Q: The target is a putative Se/S carrier protein-like domain-containing protein from Clostridiaceae, possibly a single domain of it: MDIYYVITFQNTHGAISGESILKNNNIKVEIMPTPTVITKSCGISIKIETEFIEQVKSLVEKGELVIKNIYEKSGTGYKTYTI
The starting binder is a nanobody: QVQLVETGGGLVQAGGSLRLSCAASGRPANFNQMAWFRQAPGTEREFVALISISGRAYYADSVKGRFVISRDNDKNMAYLQMNSLKSEDTAIYYCGAPDVYAFSPEKVMKLMEYWGQGTQVTVSS
How does it sit?

A: All structures and outcomes here are model predictions, untested by experiment. Numbering runs sequentially along each chain, without an antibody scheme. The binder's CDR3 lies across target Val60, Glu61 and Val66 to Lys68. CDR2 meets target Glu61, Thr82 and Ile83, the last residue of the chain. In CDR1, Asn32 hydrogen-bonds to target Asn69 and the backbone of Lys68.

Q: The first trial makes four substitutions in the binder's CDR3: p.Val100Leu, p.Tyr101Leu, p.Ala102Val and p.Leu111Ala. Val100 rests on target Gln10, Val66 and Lys68, Ala102 touches Val66, and Leu111 grazes Gln10 and Val66. Tyr101 lies against target Val60, Ile67 and Ile83, hydrogen-bonding to the backbone of the last two. Does this weaken predicted binding?

A: Yes, predicted binding falls sharply, and no reliable pose emerges. Losing the well-connected tyrosine is a plausible cause, though the four changes cannot be separated.

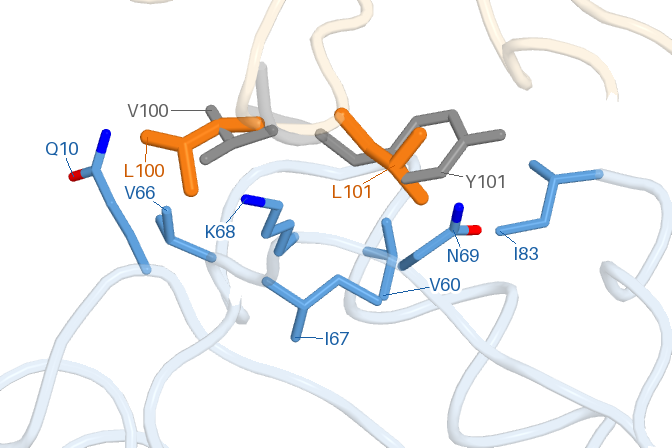
Binder p.Tyr101Leu and p.Val100Leu near target Val60, Val66, Ile67, Lys68 and Ile83, with old side chains gray, new ones orange and target residues blue. Here and below, any dashes link polar atoms that lie close in one sampled model; some don't hold up in repeat predictions, and the text doesn't count them.

Q: Binder Arg56 forms a salt bridge with target Glu61, and binder Asp99 forms one with target Lys68. What happens to modelled binding with p.Arg56Lys and p.Asp99Glu?

A: It probably deteriorates badly, and the model cannot place the binder with confidence. Both charges are preserved, so side-chain reach or shape may matter.

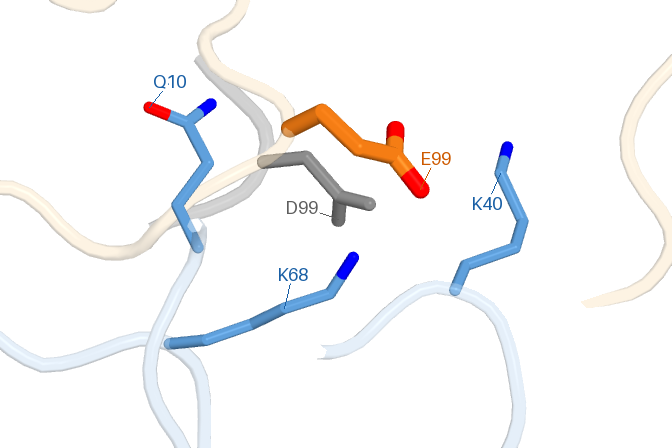
Binder p.Asp99Glu, overlaid on the earlier pose, with target Gln10, Lys40 and Lys68.

Q: Binder Ser54 touches target Ile83 and hydrogen-bonds to it, while Ala102 meets target Val66. How do p.Ser54Gly and p.Ala102Val change predicted affinity?

A: They probably lower it greatly. No dependable pose remains to show why such modest changes cost so much.

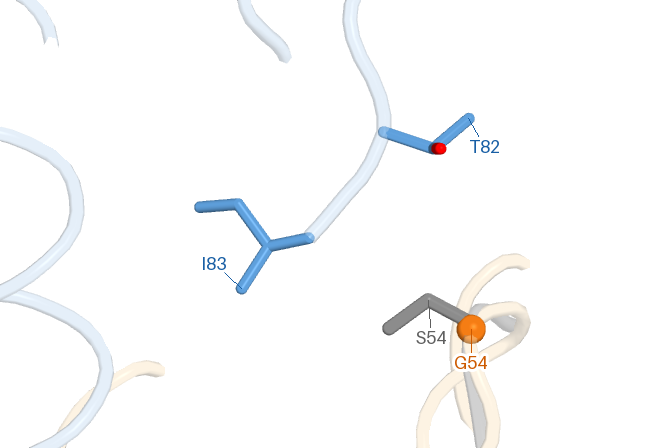
Binder p.Ser54Gly, overlaid on the earlier pose, with target Thr82 and Ile83.

Q: Suppose p.Ser54Gly, again beside target Ile83, comes with p.Ser104Asn, where the serine only brushes target Gly63. Which direction would computed binding move?

A: Upward, most likely, and this becomes the working design. Gly54 keeps the backbone-to-backbone hydrogen bond with target Ile83, suggesting the serine side chain is dispensable. Asn104 still only brushes target Gly63, so the contacts leave the gain unexplained.

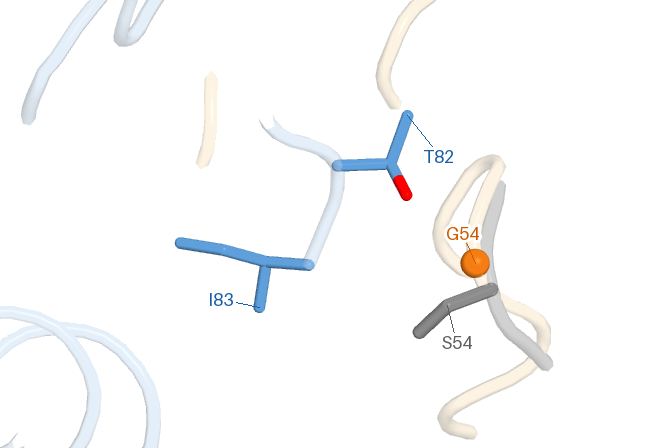
Binder p.Ser54Gly beside target Thr82 and Ile83.

Q: Binder Gln33 has no lasting contact, and Arg56 now simply leans on target Glu61. Would a variant with p.Gln33Ile and p.Arg56Ile be predicted to bind weaker than the working design, or stronger?

A: Stronger, most likely, and both are kept. Ile33 stays off the target, but Ile56 touches target Glu61 and Ile83. Binder Tyr58 gains a hydrogen bond to the backbone of target Glu61, and Val100 reaches target Ile67. A branched hydrocarbon may suit the nonpolar Ile83, although either substitution could contribute.

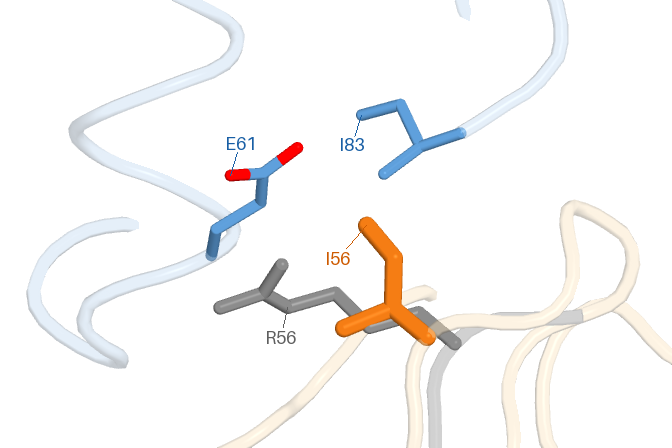
Binder p.Arg56Ile with target Glu61 and Ile83.

Q: Binder Phe103 sits against target Val60, Glu61 and Ile83, and Asn104 skims target Gly63. Do p.Phe103Tyr and p.Asn104Leu reduce modelled affinity?

A: Yes, the predicted drop is large, with no trustworthy pose. The added hydroxyl may fit poorly in a largely nonpolar spot, but the leucine could also be responsible.

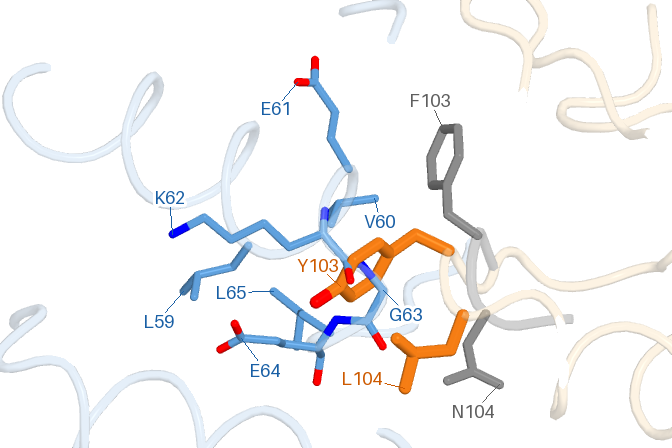
Binder p.Phe103Tyr and p.Asn104Leu, overlaid on the earlier pose, along target Leu59 to Leu65.

Q: Next come p.Asp99Val, p.Tyr101Thr, p.Phe103Arg and p.Leu111Ile. Asp99 pairs with target Lys68, the two rings share target Val60 and Ile83, and Leu111 lies at the fringe near target Val66. Is this set expected to weaken binding?

A: Yes, severely in the prediction, and the binder's placement becomes uncertain. Removing a salt-bridge partner and both rings probably strips away much of the interface.

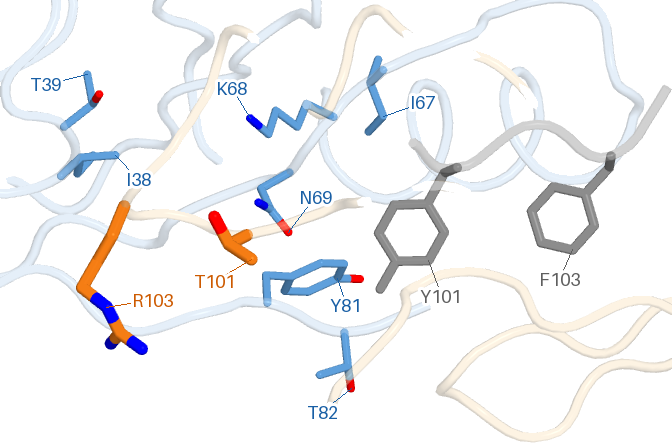
Binder p.Tyr101Thr and p.Phe103Arg, overlaid on the earlier pose, with target residues including Ile67, Lys68 and Tyr81.

Q: Binder Ile56 touches target Glu61 and Ile83, and Tyr101 spans target Val60, Ile67 and Ile83. What happens with p.Ile56Tyr and p.Tyr101Ile?

A: Predicted binding deteriorates steeply, without a convincing pose. Isoleucine is hydrophobic but lacks tyrosine's length and hydroxyl, and a ring at 56 might also crowd the site.

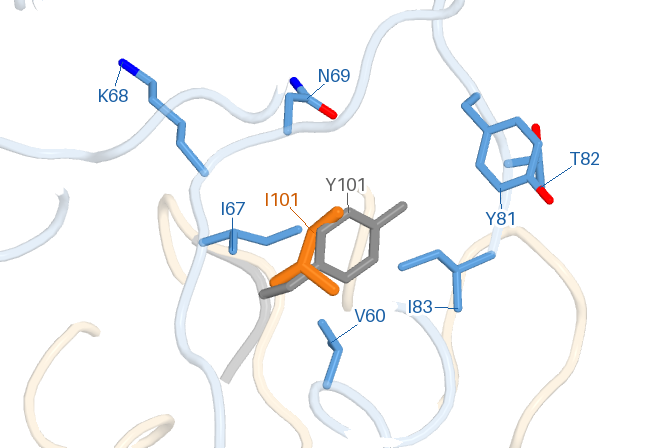
Binder p.Tyr101Ile with target residues including Val60, Ile67 and Ile83.

Q: In CDR2, Tyr58 hydrogen-bonds to the backbone of target Glu61. How does p.Tyr58Arg alone change computed affinity?

A: It probably raises it, and Arg58 joins the working design. The hydrogen bond persists, and binder Asn104 settles against target Gly63. Arginine is a flexible hydrogen-bond donor whose positive charge may suit the acidic Glu61, though no salt bridge appears.

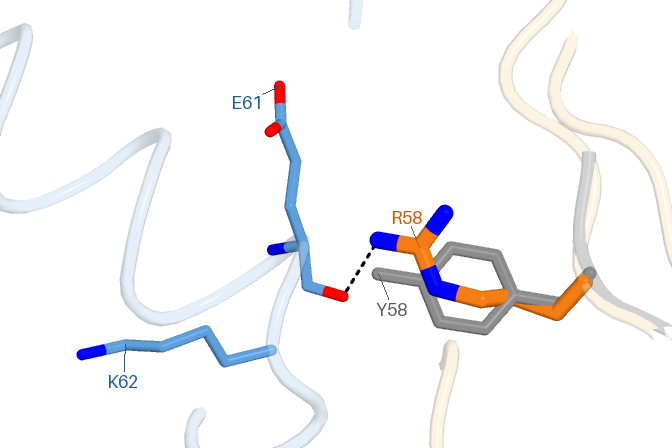
Binder p.Tyr58Arg with target Glu61 and Lys62.

Q: Both Ile56 and Tyr101 of the binder contact target Ile83. If the working design acquires p.Ile56Thr and p.Tyr101Arg, which way would predicted binding move?

A: Far downward, most likely, with no credible pose. Both replacements are more polar, which probably suits this hydrophobic patch poorly.

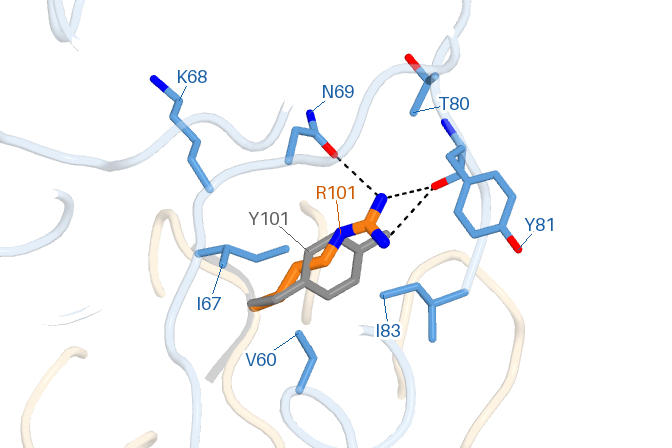
Binder p.Tyr101Arg with target residues including Val60, Ile67 and Ile83.

Q: Binder Phe103 covers target Val60, Glu61 and Ile83, while Glu113 barely reaches target Gln10. Would a variant with p.Phe103Leu and p.Glu113Asp be expected to bind weaker or stronger?

A: Much weaker, most likely. Leu103 keeps target Val60 and Glu61 but misses Ile83, and Asp113 remains marginal. Binder Val100, Ala102 and Asn104 lose their hold on target Lys68, Val66 and Gly63, respectively. The smaller side chain at 103 may leave the whole loop less well seated.

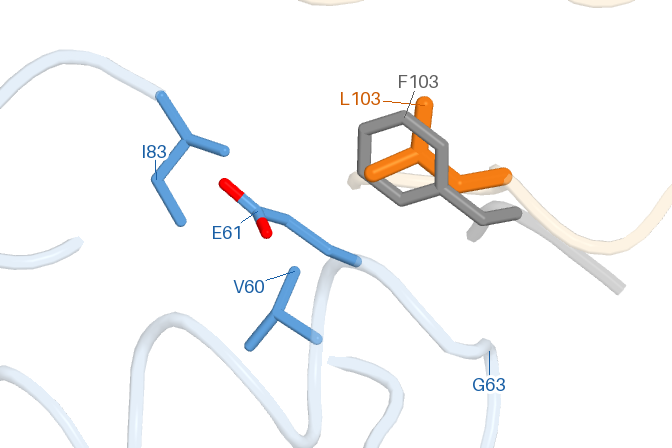
Binder p.Phe103Leu with target Val60, Glu61, Gly63 and Ile83.

Q: Binder Ala102 rests on target Val66. Does p.Ala102Val by itself reduce modelled affinity?

A: No, predicted affinity stays about level, and the working design keeps alanine. Val102 still touches target Val66, while binder Lys107 loses contact with it. Valine seems tolerable here, so its earlier failure alongside p.Ser54Gly may depend on the surrounding sequence.

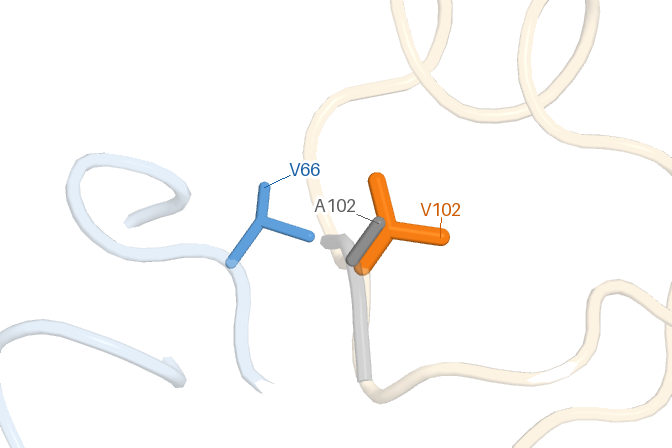
Binder p.Ala102Val beside target Val66.

Q: Binder Ser52 hydrogen-bonds to the backbone of target Ile83, and Glu113 grazes target Gln10. Do p.Ser52Gly and p.Glu113Leu weaken computed binding?

A: Yes, the prediction is weaker. Gly52 makes no lasting contact, Leu113 stays peripheral, and binder Lys107 leaves target Val66. The missing serine hydroxyl is the likeliest cause, though it is not tested alone.

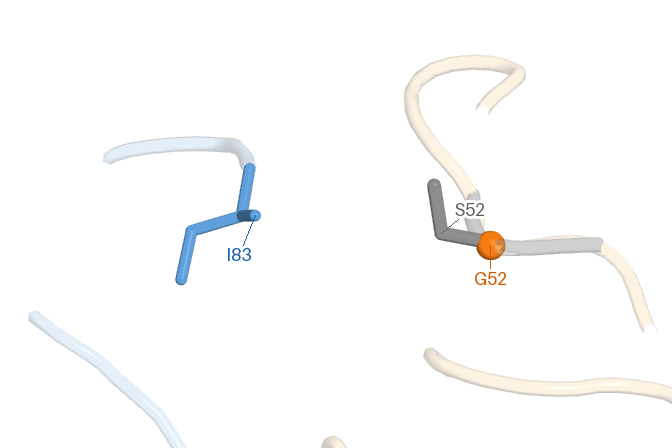
Binder p.Ser52Gly beside target Ile83.

Q: Binder Asn30 and Pro98 have no steady contacts. Val100 touches target Gln10, Val66, Ile67 and Lys68, and Ala102 touches Val66. What happens with p.Asn30Pro, p.Pro98Thr, p.Val100Leu and p.Ala102Val?

A: Predicted binding improves, and all four are carried forward. Leu100 retains only target Gln10 and Lys68, and Val102 stays on target Val66, which binder Lys107 leaves. Pro30 and Thr98 remain off the target. The contacts do not explain the gain; removing one proline and adding another may favorably reshape the loops.

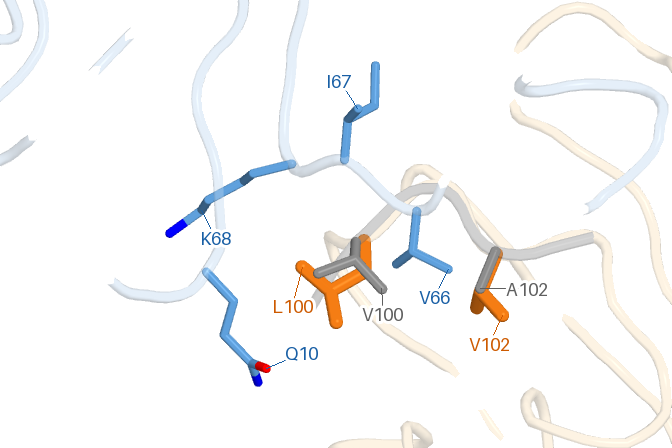
Binder p.Val100Leu and p.Ala102Val with target Gln10, Val66, Ile67 and Lys68.

Q: Binder Ile53 skims target Thr82 and Ile83, Tyr101 holds target Val60, Ile67 and Ile83, Val102 meets target Val66, and Asn104 meets target Gly63. How do p.Ile53Val, p.Tyr101Lys, p.Val102Pro and p.Asn104Ser change predicted affinity?

A: They probably lower it drastically, leaving no reliable pose. Lysine brings charge to a nonpolar patch, and proline could distort the neighboring backbone that pairs with target Ile67.

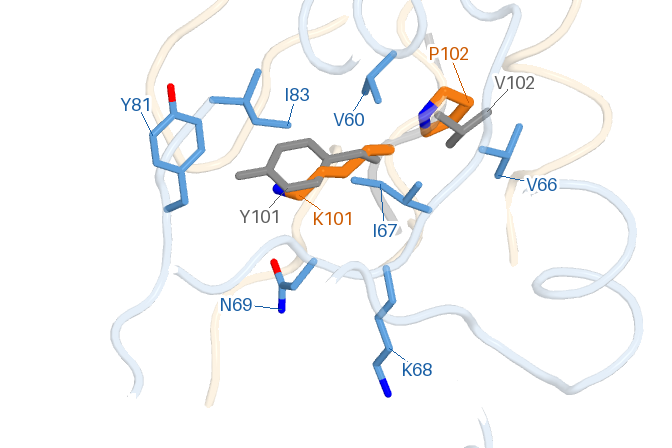
Binder p.Tyr101Lys and p.Val102Pro with target residues including Val60, Val66, Ile67 and Ile83.

Q: Binder Ile56 and Phe103 both touch target Glu61 and Ile83, and Phe103 also reaches Val60. Where would p.Ile56Arg with p.Phe103Val take modelled binding?

A: Steeply downward, most likely. Arg56 forms a salt bridge with target Glu61, and binder Leu100 and Asn104 pick up target Val66 and Lys62, respectively. But Val103 touches only Glu61, binder Ser52 and Gly54 lose their hydrogen bonds to target Ile83, and binder Asn32 loses its bond to target Asn69. The new contacts apparently cannot make up for releasing Ile83.

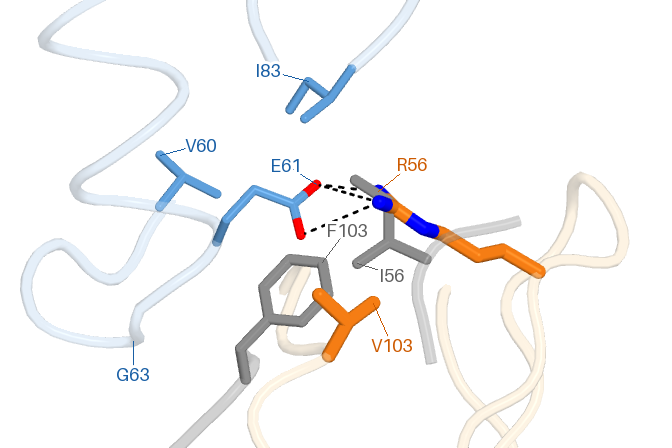
Binder p.Phe103Val and p.Ile56Arg with target Val60, Glu61, Gly63 and Ile83.

Q: Binder Val102 lies against target Val66. Would the p.Val102Phe variant be predicted to bind weaker or stronger?

A: Much weaker, most likely. Phe102 touches target Gly63 as well as Val66, and binder Leu111 also reaches Val66. Those added contacts do not account for the loss; the bulky ring may strain the loop's fit.

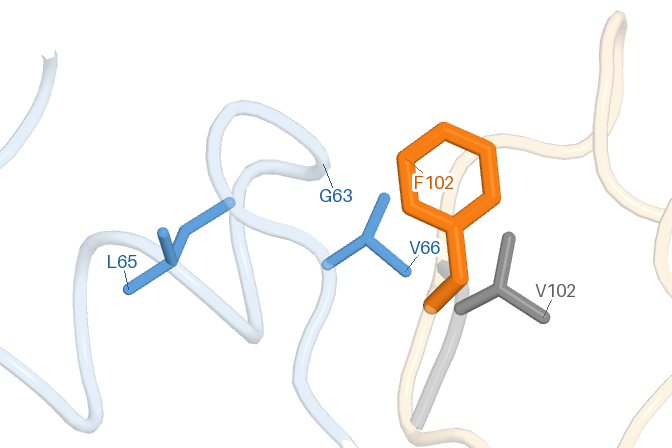
Binder p.Val102Phe with target Gly63, Leu65 and Val66.

Q: Which design is best overall?

A: The working design from the fourteenth trial, carrying p.Asn30Pro, p.Gln33Ile, p.Ser54Gly, p.Arg56Ile, p.Tyr58Arg, p.Pro98Thr, p.Val100Leu, p.Ala102Val and p.Ser104Asn. It has a confidently modelled interface and is predicted to bind far better than the start: QVQLVETGGGLVQAGGSLRLSCAASGRPAPFNIMAWFRQAPGTEREFVALISIGGIARYADSVKGRFVISRDNDKNMAYLQMNSLKSEDTAIYYCGATDLYVFNPEKVMKLMEYWGQGTQVTVSS

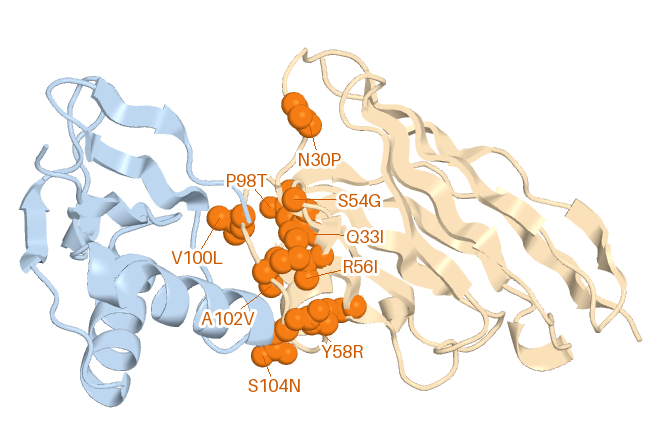
The final complex, with the target pale blue, the binder pale orange and side chains that differ from the start as orange spheres.

Q: What does this target want from a binder?

A: The predictions favor tyrosine at binder position 101 and phenylalanine at 103, together covering target Val60, Ile67 and Ile83. Every variant replacing either fares far worse, though always with other substitutions present.

Around those rings, they favor hydrogen bonds to the target's backbone: Asn32 to Lys68, Ser52 and Gly54 to Ile83, Arg58 to Glu61, and Tyr101 to Ile67 and Ile83. Isoleucine at binder position 56 and leucine at 100 provide packing in the best design, asparagine at 104 sits against target Gly63, and 102 suits a small nonpolar residue such as alanine or valine.

The predictions argue against shrinking or charging the two aromatic positions, putting a bulky ring at 102, or giving up contact with target Ile83 for a salt bridge.